# Design review: a helical minibinder against a putative TetR family regulator

The starting design is a 76-residue minibinder that rests its first two helices against a putative TetR family transcriptional regulator from Actinomycetes.

Target sequence: MTVPDDQDDERELIMDAAYRCLLASAGVSVSITDILHAAGLSTRAFYRHFASKDSLLLALFRRDCERVTAELTASIAAAPTAREALRRWIDGVLHLMSAEPRRRRALILSSEETRRARGFAAERERFQTDQEAALAAILRRGVDDGSFPRADARADAEQIQAVLGRALDRQLLCPPAERPAETADRIADFVFRALGASPGRPAPGVG

Starting design: GEEEYREELDEVFDDIDEIMENGMFQSEEDKELLFEQIDNIDNMSEALREGLDEDEFDEWVREYRRAAREIRRRNR

A model of the two together, with the target as the first chain:
């Protein structure tokens, strides 16, 4: 039998066990006792990696947020123009909850137990700031390639992300009759008009 | 064990979390004091599954609470 002897392995085992426990309770509650039982690890091993149950729950939330941001960023990497990158960003955000496993994970990791964790507001703000930074990078590219020559990358990213965040909240909590693609079309149309968008010039040498 | 011991053990974990999050360690002595009690938790969990004597569990909880109170007093 192979037992994890690497601190990174132990941390991941504890996090995976915590998610399984949260899933089993539909995000209502989780105890350190149940987590350690599921992970097959000692109490000292837990406190070696996490100061508390709250910090563990926030680490789970952060890990998922980082994965979401990485997926969205990867989806726009091959876009030939900033206009196309922005469209892909909007589409990606509005389709995040289209797959039921993703929607379920989002609900579990933002459920009551996690929202009560000390520091959750700061972690949620960090995720929002990361999303805004990624969007601002798209807009700065658009200034450079002519897609959005008058964009204020930071300020406009904050406004655009606020619109997307509201739409995403509705899809997660009170799903509208409108499909995500239709919502994305309306938001993209609004955003491009606000930016005075034009077809951008593809970056030189992009294959 | 029984549901009753499980609930008290969970309360002890909540208390440990509070001490750990608030950084109530100004010395290695305070840290070692708490970690000695943390090491005992695994023994108590095993003993509960094997039919731990109620008096032994109660004694351990009293020892933990004494240590936790001392740590808080010294780091107030």
């Amino acid at each position: 039998m192979t037992v994890p002897d690497d601190q990174d392995d132990e941390r991941e085992l504890i996090m995976d066990a915590a998610y399984r426990c949260l899933l089993a309770s539909a995000g209502v509650s989780v105890s350190i006792t149940d987590i350690l039982h599921a992970a097959g690890l000692s109490t000292r091993a837990f406190y070696r990696h996490f100061a508390s149950k709250d910090s563990l729950l926030l680490a789970l939330f952060r890990r998922d947020c980082e994965r979401v941001t990485a997926e969205l960023t990867a989806s726009i990497a091959a876009a030939p123009t900033a206009r196309e990158a922005l469209r892909r960003w909007i589409d990606g955000v509005l389709h995040l909850m289209s797959a039921e496993p993703r929607r379920r994970r989002a609900l579990i990791l933002s459920s009551e137990e996690t929202r009560r964790a000390r520091g959750f507001a700061a972690e949620r703000e960090r995720f929002q700031t990361d999303q805004e930074a990624a969007l601002a990078a798209i807009l700065r590219r658009g200034v450079d390639d002519g897609s959005f020559p008058r964009a204020d990358a930071r300020a406009d990213a904050e406004q655009i992300q606020a619109v997307l965040g509201r739409a995403l909240d509705r899809q997660l909590l009170c799903p509208p009759a409108e499909r995500p693609a239709e919502t994305a079309d309306r938001i993209a149309d609004f955003v491009f008009r606000a930016l005075g968008a034009s077809p951008g010039r593809p970056a030189p040498g992009v294959g | 064990g029984e549901e009753e011991y499980r609930e008290e053990l969970d309360e002890v974990f909540d208390d440990i979390d509070e001490i750990m999050e608030n950084g109530m360690f100004q010395s290695e002595e305070d840290k070692e004091l708490l970690f000695e009690q943390i090491d005992n938790i695994d023994n108590m969990s095993e003993a509960l599954r094997e039919g731990l004597d109620e008096d032994e569990f109660d004694e351990w909880v009293r020892e933990y609470r004494r240590a936790a109170r001392e740590i808080r007093r010294r780091n107030r």

Every structure and outcome described here comes from a model's prediction, and none has been measured experimentally.

On binder helix 1, Phe13, Ile16 and Met20 gather around target Tyr47, while Asp17 hydrogen-bonds to that tyrosine and to the backbone of target Lys53. Binder Arg6 and Glu21 form salt bridges with target Asp34 and Arg118, respectively. On helix 2, Phe35, Ile38 and Asp39 meet target Arg44, while Ile41 and Asp42 lie against target Thr43.

Each mutant is made from, and compared with, the best design so far, called the template.

## 1. R6A, I38V, I41M

Predicted affinity after R6A, I38V and I41M stands below that of the starting design. Alanine cannot keep the salt bridge to target Asp34, valine shortens a side chain that touches target Thr43, Arg44 and Tyr47, and methionine puts a more flexible group beside Thr43. The mutant has no reliable pose, and any of the three could be responsible.

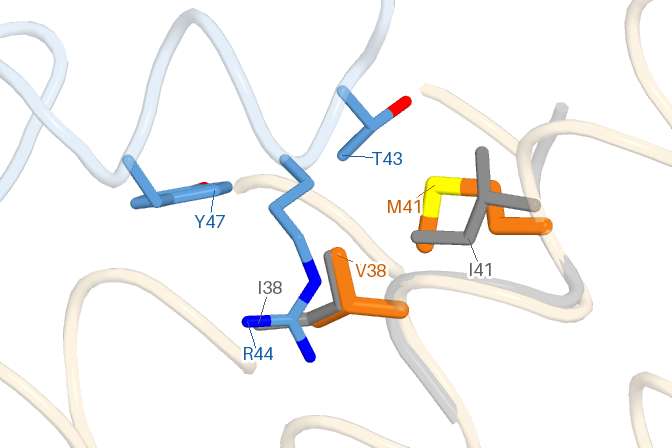
I38V and I41M beside target Thr43, Arg44 and Tyr47, with old side chains in gray, new ones in orange and target residues in blue. Only one of the repeated predictions is pictured each time, with dashes for its possible hydrogen bonds; a bond that most other predictions lack is treated as absent in the text.

## 2. F13W, D17L, N22S

If we introduce F13W, D17L and N22S, what we see is much looser predicted binding. Tryptophan may crowd the space Phe13 occupies among target Ile32, Thr43 and Tyr47, and leucine cannot make the side-chain hydrogen bonds of binder Asp17. Binder Asn22 has no lasting contact to lose. With no dependable placement for the mutant, these explanations remain inferences.

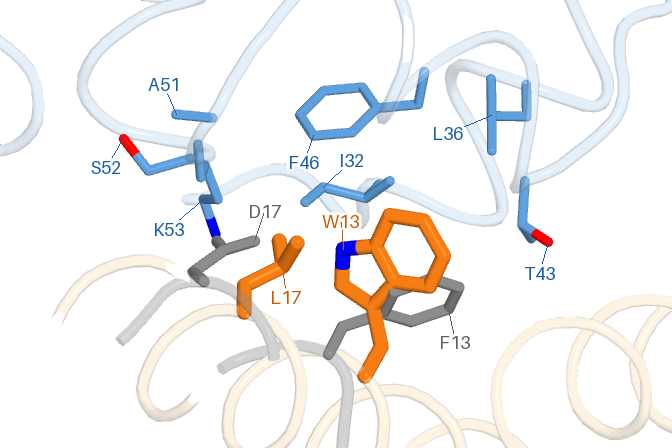
F13W and D17L with nearby target residues, including Ile32, Thr43, Ser52 and Lys53.

## 3. I16H

With I16H, the modelled association of binder and target seems to deteriorate sharply. Binder Ile16 lies against target Tyr47, and with histidine in its place the binder finds no clear position. A polar ring is probably a poor substitute for the aliphatic surface that covers the tyrosine.

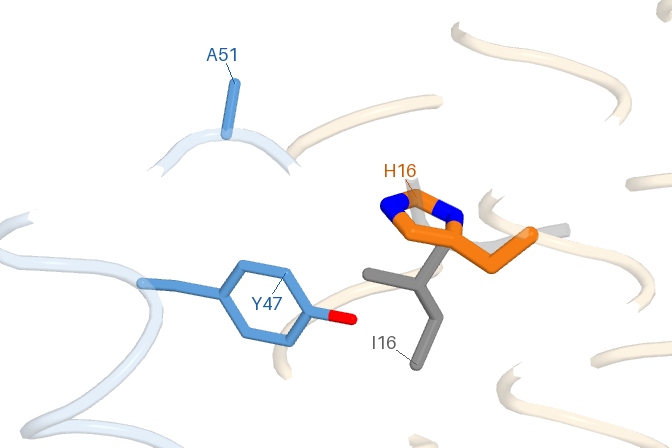
I16H next to target Tyr47 and Ala51.

## 4. F13L, E21S, D42E

Computed affinity after F13L, E21S and D42E stands above that of the template. Binder Leu13 keeps target Ile32 and Thr43 and trades Tyr47 for Thr33. Binder Glu42 preserves the hydrogen bonds to target Thr43, while Ser21 gives up the hydrogen bond to target Ser52 and the salt bridge to Arg118.

Elsewhere, binder Asp17 gains packing against target Ile32, Tyr47 and Lys53, while binder Met20 leaves target Ala51 and binder Ile41 leaves Thr43. Smaller side chains may let helix 1 settle more closely, though no one mutation can take the credit. This mutant becomes the template.

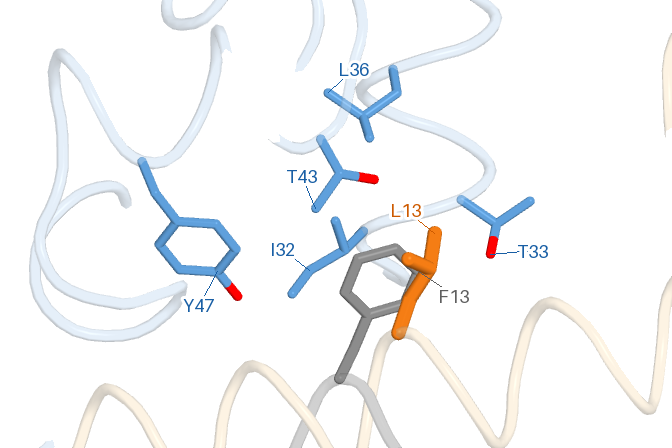
F13L among target Ile32, Thr33, Leu36, Thr43 and Tyr47.

## 5. L9I, E32D, F35V

Introducing L9I, E32D and F35V gives far looser binding in the prediction. In the template, binder Leu9 touches target Thr33, Glu32 pairs with target Arg44, and Phe35 spans target Thr43, Arg44 and Tyr47. The mutant cannot be placed with confidence. Aspartate and valine may fall short of their partners, and the β-branched isoleucine and valine are also less suited to a helix.

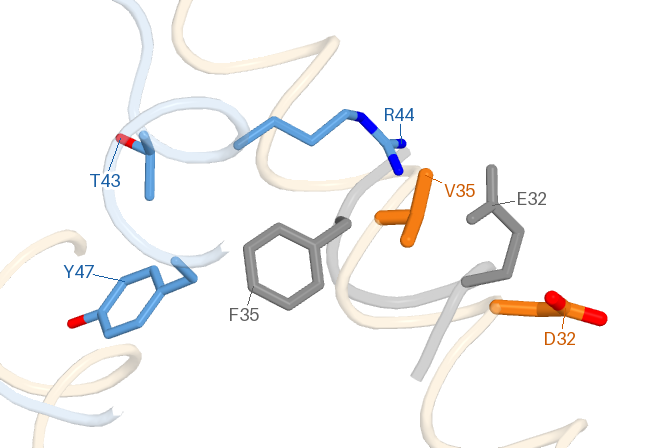
F35V and E32D laid onto the template's pose, beside target Thr43, Arg44 and Tyr47.

## 6. F35Q

With F35Q, the predicted association seems to weaken greatly. Glutamine has reasonable reach but lacks the broad nonpolar face that binder Phe35 presents to target Thr43, Arg44 and Tyr47. No convincing pose emerges, which suggests that the ring helps to seat helix 2.

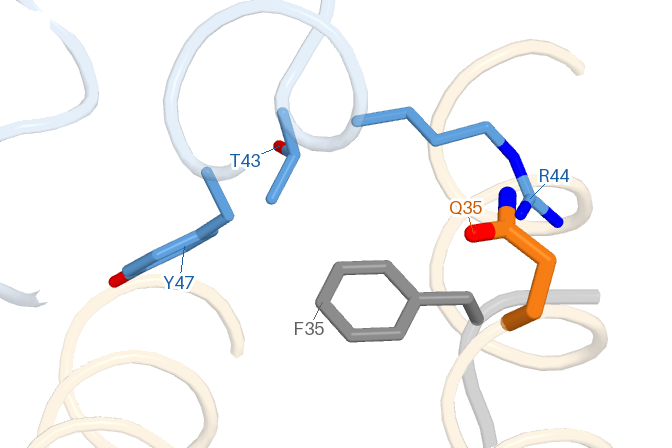
F35Q superimposed on the template's pose, with target Thr43, Arg44 and Tyr47.

## 7. W60K

Affinity after W60K is predicted to stand above that of the template. Position 60 lies on binder helix 3, where neither tryptophan nor lysine keeps contact with the target, so the contacts do not explain the gain. An effect on the binder's own fold or surface charge is possible. W60K is carried forward, joining F13L, E21S and D42E.

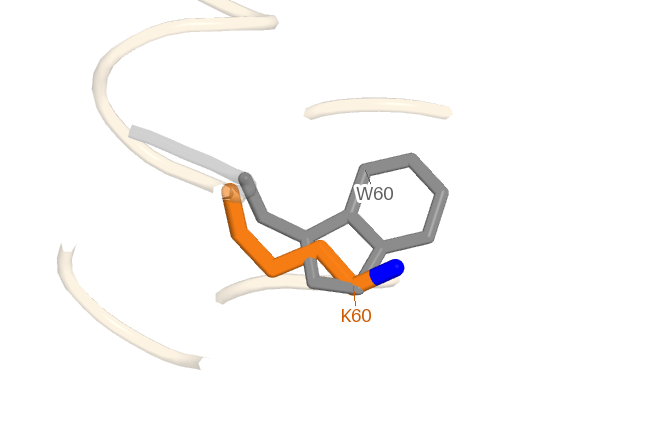
W60K, with no target residue near enough to be drawn.

## 8. M20L, S21R, E42D

If we introduce M20L, S21R and E42D, we can expect much looser binding. Leucine reshapes the contact of binder Met20 with target Tyr47, arginine adds bulk and charge where serine only grazes target Ala51 and Ser52, and aspartate shortens the acid reaching target Thr43. The mutant's position is uncertain, and the three effects cannot be separated.

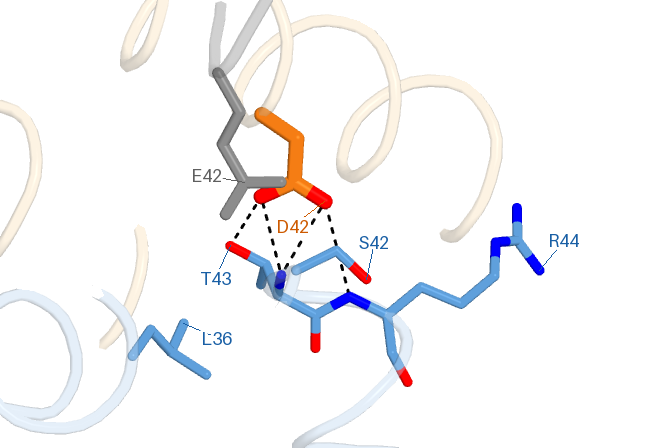
E42D near target Leu36, Ser42, Thr43 and Arg44.

## 9. L13G, E32Q, E36N

With L13G, E32Q and E36N, the computed association seems to deteriorate. Glycine removes the leucine that fits against target Ile32, Thr33 and Thr43, leaving only glancing contacts, and binder Leu9 loses Thr33 as well. Binder Gln32 and Asn36 both hydrogen-bond to target Arg44, but the salt bridge from position 32 is gone. These neutral bonds apparently do not make up for the lost packing and charge pairing.

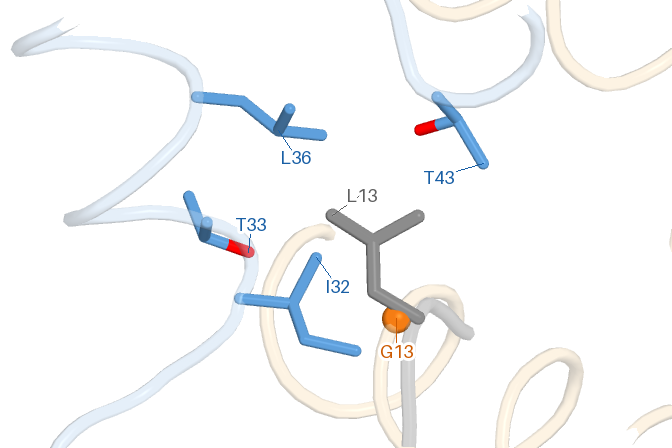
L13G facing target Ile32, Thr33, Leu36 and Thr43.

## 10. D39P

Modelled affinity after D39P stands far below that of the template. Proline removes the salt bridge from binder Asp39 to target Arg44, and no trustworthy pose remains. It may also distort helix 2, since proline cannot donate a backbone hydrogen bond, so both charge and shape could contribute.

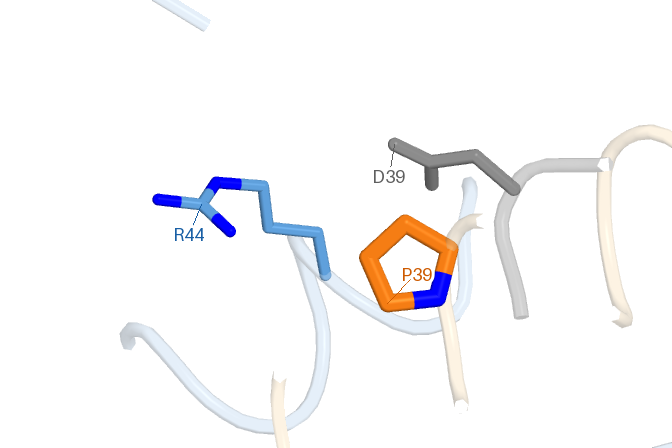
D39P opposite target Arg44.

## 11. L13M, M20K, S21A

When we introduce L13M, M20K and S21A, the prediction is much looser binding. Lysine brings a charge to the nonpolar contact between binder Met20 and target Tyr47, and methionine may fit less snugly than Leu13 against target Ile32, Thr33 and Thr43. Binder Ser21 has little contact to lose. The first two mutations are the likelier causes, but there is no settled pose to confirm this.

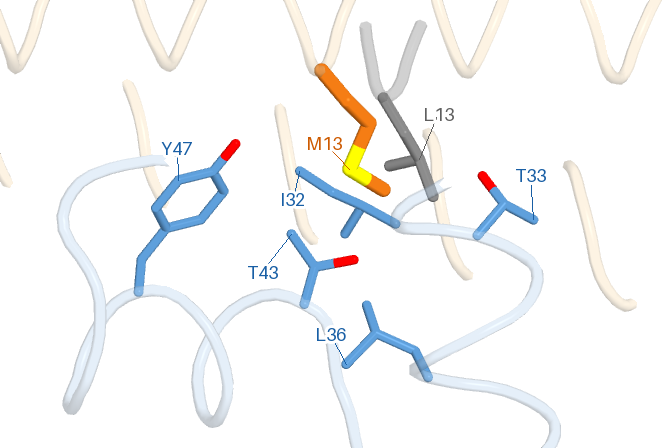
L13M amid target Ile32, Thr33, Leu36, Thr43 and Tyr47.

## 12. L13F, I16K, E32R

With L13F, I16K and E32R, the modelled association seems to suffer badly. Binder Lys16 puts a charge where isoleucine covers target Tyr47, and Arg32 replaces a partner of target Arg44 with a like charge. The mutant has no well-defined placement. Because the starting design accommodates Phe13, suspicion falls mainly on the new charges.

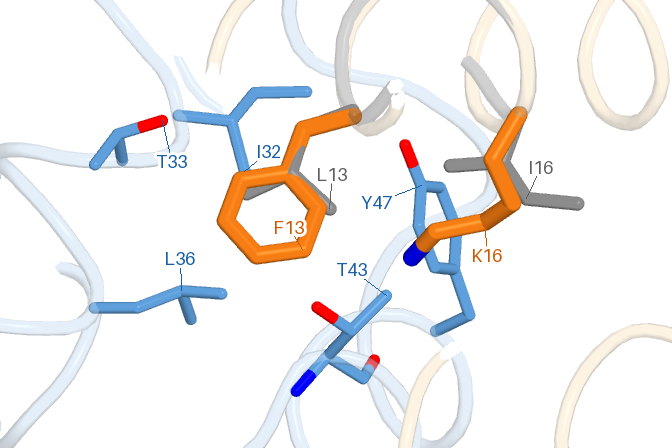
L13F and I16K laid onto the template's pose, near target Ile32, Thr33, Thr43 and Tyr47.

## 13. R6E, F35D, I38F

Expected affinity after R6E, F35D and I38F falls far below that of the template. Binder Glu6 loses the arginine's hold on target Ser31, Thr33 and Asp34, and the binder adopts a different pose. Its Asp35 now hydrogen-bonds to target Ser31 and Thr33, while Phe38 meets target Ile32, Leu36, Thr43 and Tyr47, where isoleucine touches only Thr43. The new contacts seem a poor exchange for those of binder Arg6 and Phe35.

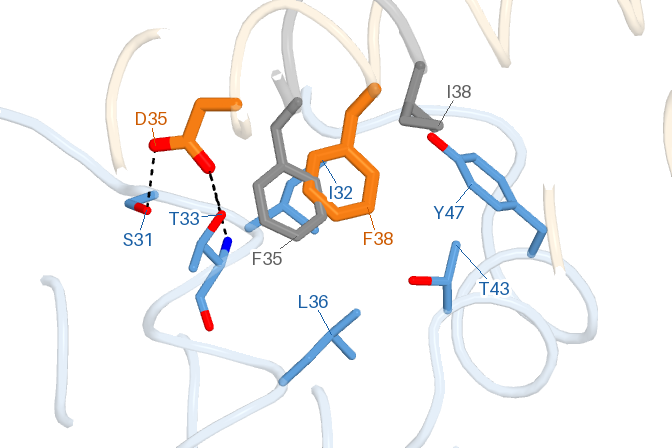
F35D and I38F with the old binder laid onto the new pose, near target Ser31, Ile32, Thr33, Thr43 and Tyr47.

## 14. D39A

If we introduce D39A, what we see is far looser computed binding. The salt bridge to target Arg44 disappears, alanine makes no stable contact, and binder Glu42 stops packing against target Thr43. Alanine suits a helix well, so this points to the acid itself and suggests that the loss with D39P need not come from backbone distortion.

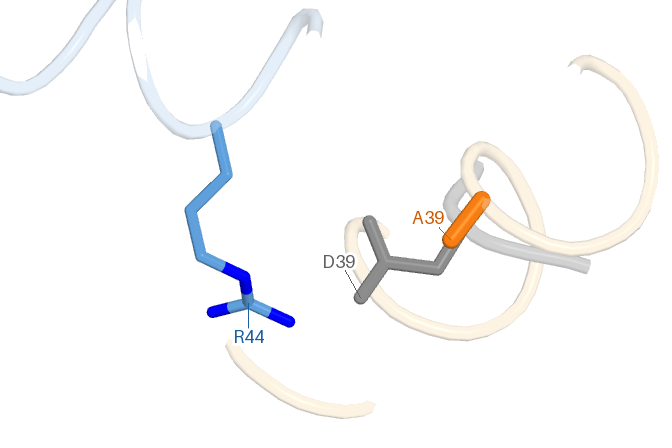
D39A beside target Arg44.

## 15. L9F, D10E, E42D

With L9F, D10E and E42D, the predicted association seems to weaken. Binder Phe9 only brushes target Thr33 and Thr43. Binder Glu10 touches Thr33 but loses the aspartate's hydrogen bond to it, and comes close to the like charge of target Asp34. Binder Asp42 still hydrogen-bonds to target Thr43 but no longer packs against it or Ser42.

Binder Arg6 also lets go of target Ser31 and Thr33, and Phe35 of target Thr43, suggesting a poorer fit along both helices.

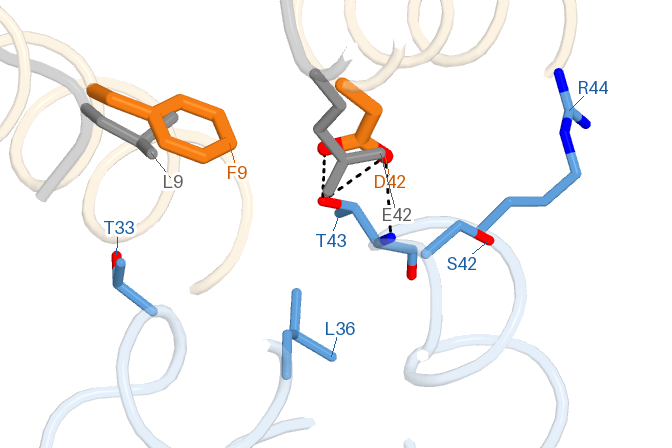
E42D and L9F with target Thr33, Leu36, Ser42, Thr43 and Arg44.

## 16. R6T

Predicted affinity after R6T stands below that of the template. Binder Arg6 hydrogen-bonds to target Ser31, lies against Thr33 and forms a salt bridge with Asp34. Threonine keeps none of these contacts, presumably because it lacks both the length and the positive charge.

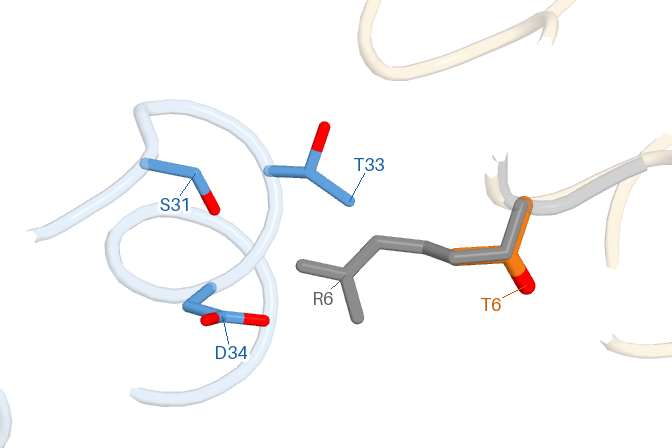
R6T near target Ser31, Thr33 and Asp34.

## 17. D17M

Introducing D17M leads to much looser modelled binding. Binder Asp17 nestles among target Ile32, Tyr47 and Ser52, hydrogen-bonding to Tyr47 and the backbone of Lys53. With methionine, no reliable pose is found. The site appears to need a good hydrogen-bond acceptor, which also fits the result for the mutant containing D17L.

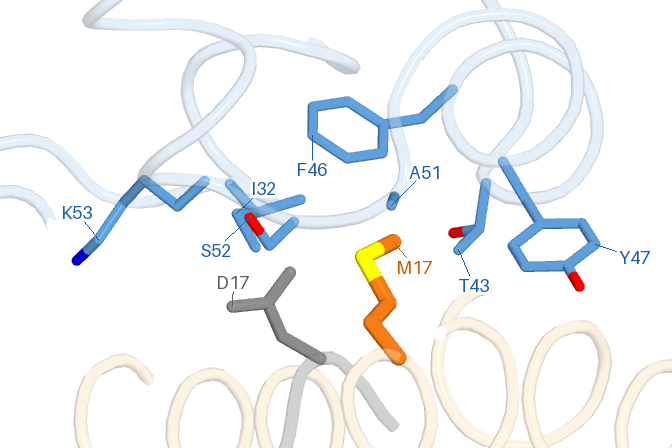
D17M among target residues including Ile32, Tyr47, Ser52 and Lys53.

## 18. F35Q

With F35Q, now made on the template carrying W60K, the computed association again seems to deteriorate severely. The ring that covers target Thr43, Arg44 and Tyr47 is gone, and the binder cannot be confidently placed. The benefit of binder Lys60 evidently does not offset this loss.

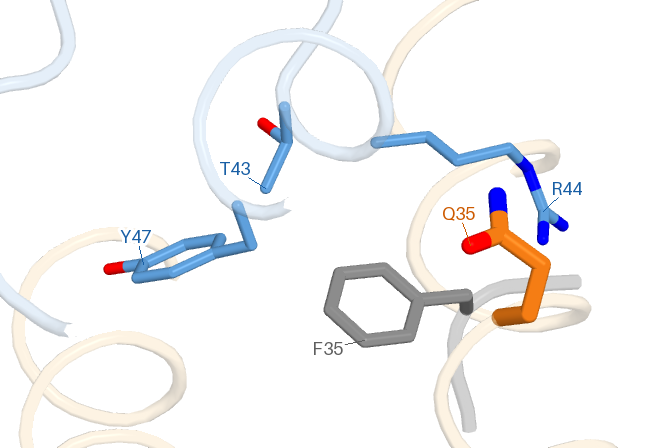
F35Q overlaid on the template's pose, next to target Thr43, Arg44 and Tyr47.

## The resulting design

The best design overall is mutant 7, which carries F13L, E21S, D42E and W60K. It is predicted to bind far better than the starting design, and its interface is modelled with confidence.

Final sequence: GEEEYREELDEVLDDIDEIMSNGMFQSEEDKELLFEQIDNIENMSEALREGLDEDEFDEKVREYRRAAREIRRRNR

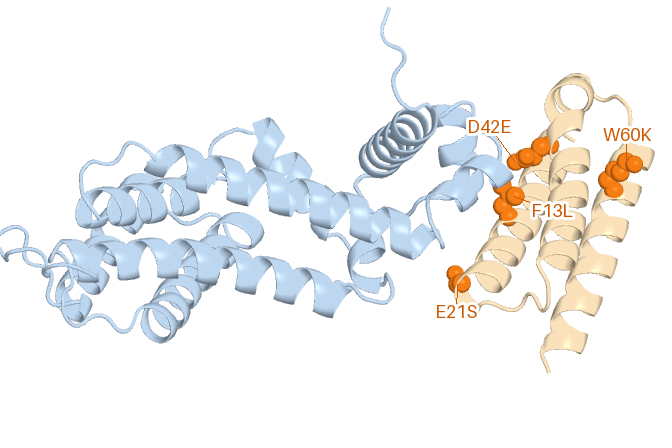
The whole final complex, with the target in pale blue, the binder in pale orange and side chains that differ from the start as orange spheres.

## What this target wants from a binder

The predictions favor nonpolar cover for target Ile32, Thr43 and Tyr47. Single mutations give the clearest support to an aliphatic Ile16 and an aromatic Phe35 on the binder. Its Leu13, Met20 and Ile38 complete the patch, with Leu9 against target Thr33, although these positions are varied only alongside others.

Around that patch, the predictions favor well-matched polar partners: binder Asp17 for target Tyr47 and the Lys53 backbone, binder Asp39 for target Arg44, and a long, positive Arg6 for target Ser31 and Asp34. Combined mutants give less direct support to binder Glu32 at target Arg44, Asp10 at target Thr33, and glutamate over aspartate at binder position 42, facing target Thr43. Away from the interface, lysine is preferred to tryptophan at binder position 60.

On this computed evidence, the changes to avoid are polar or charged groups in the nonpolar patch, loss of the acids at binder positions 17 and 39, and like charges facing target Asp34 or Arg44.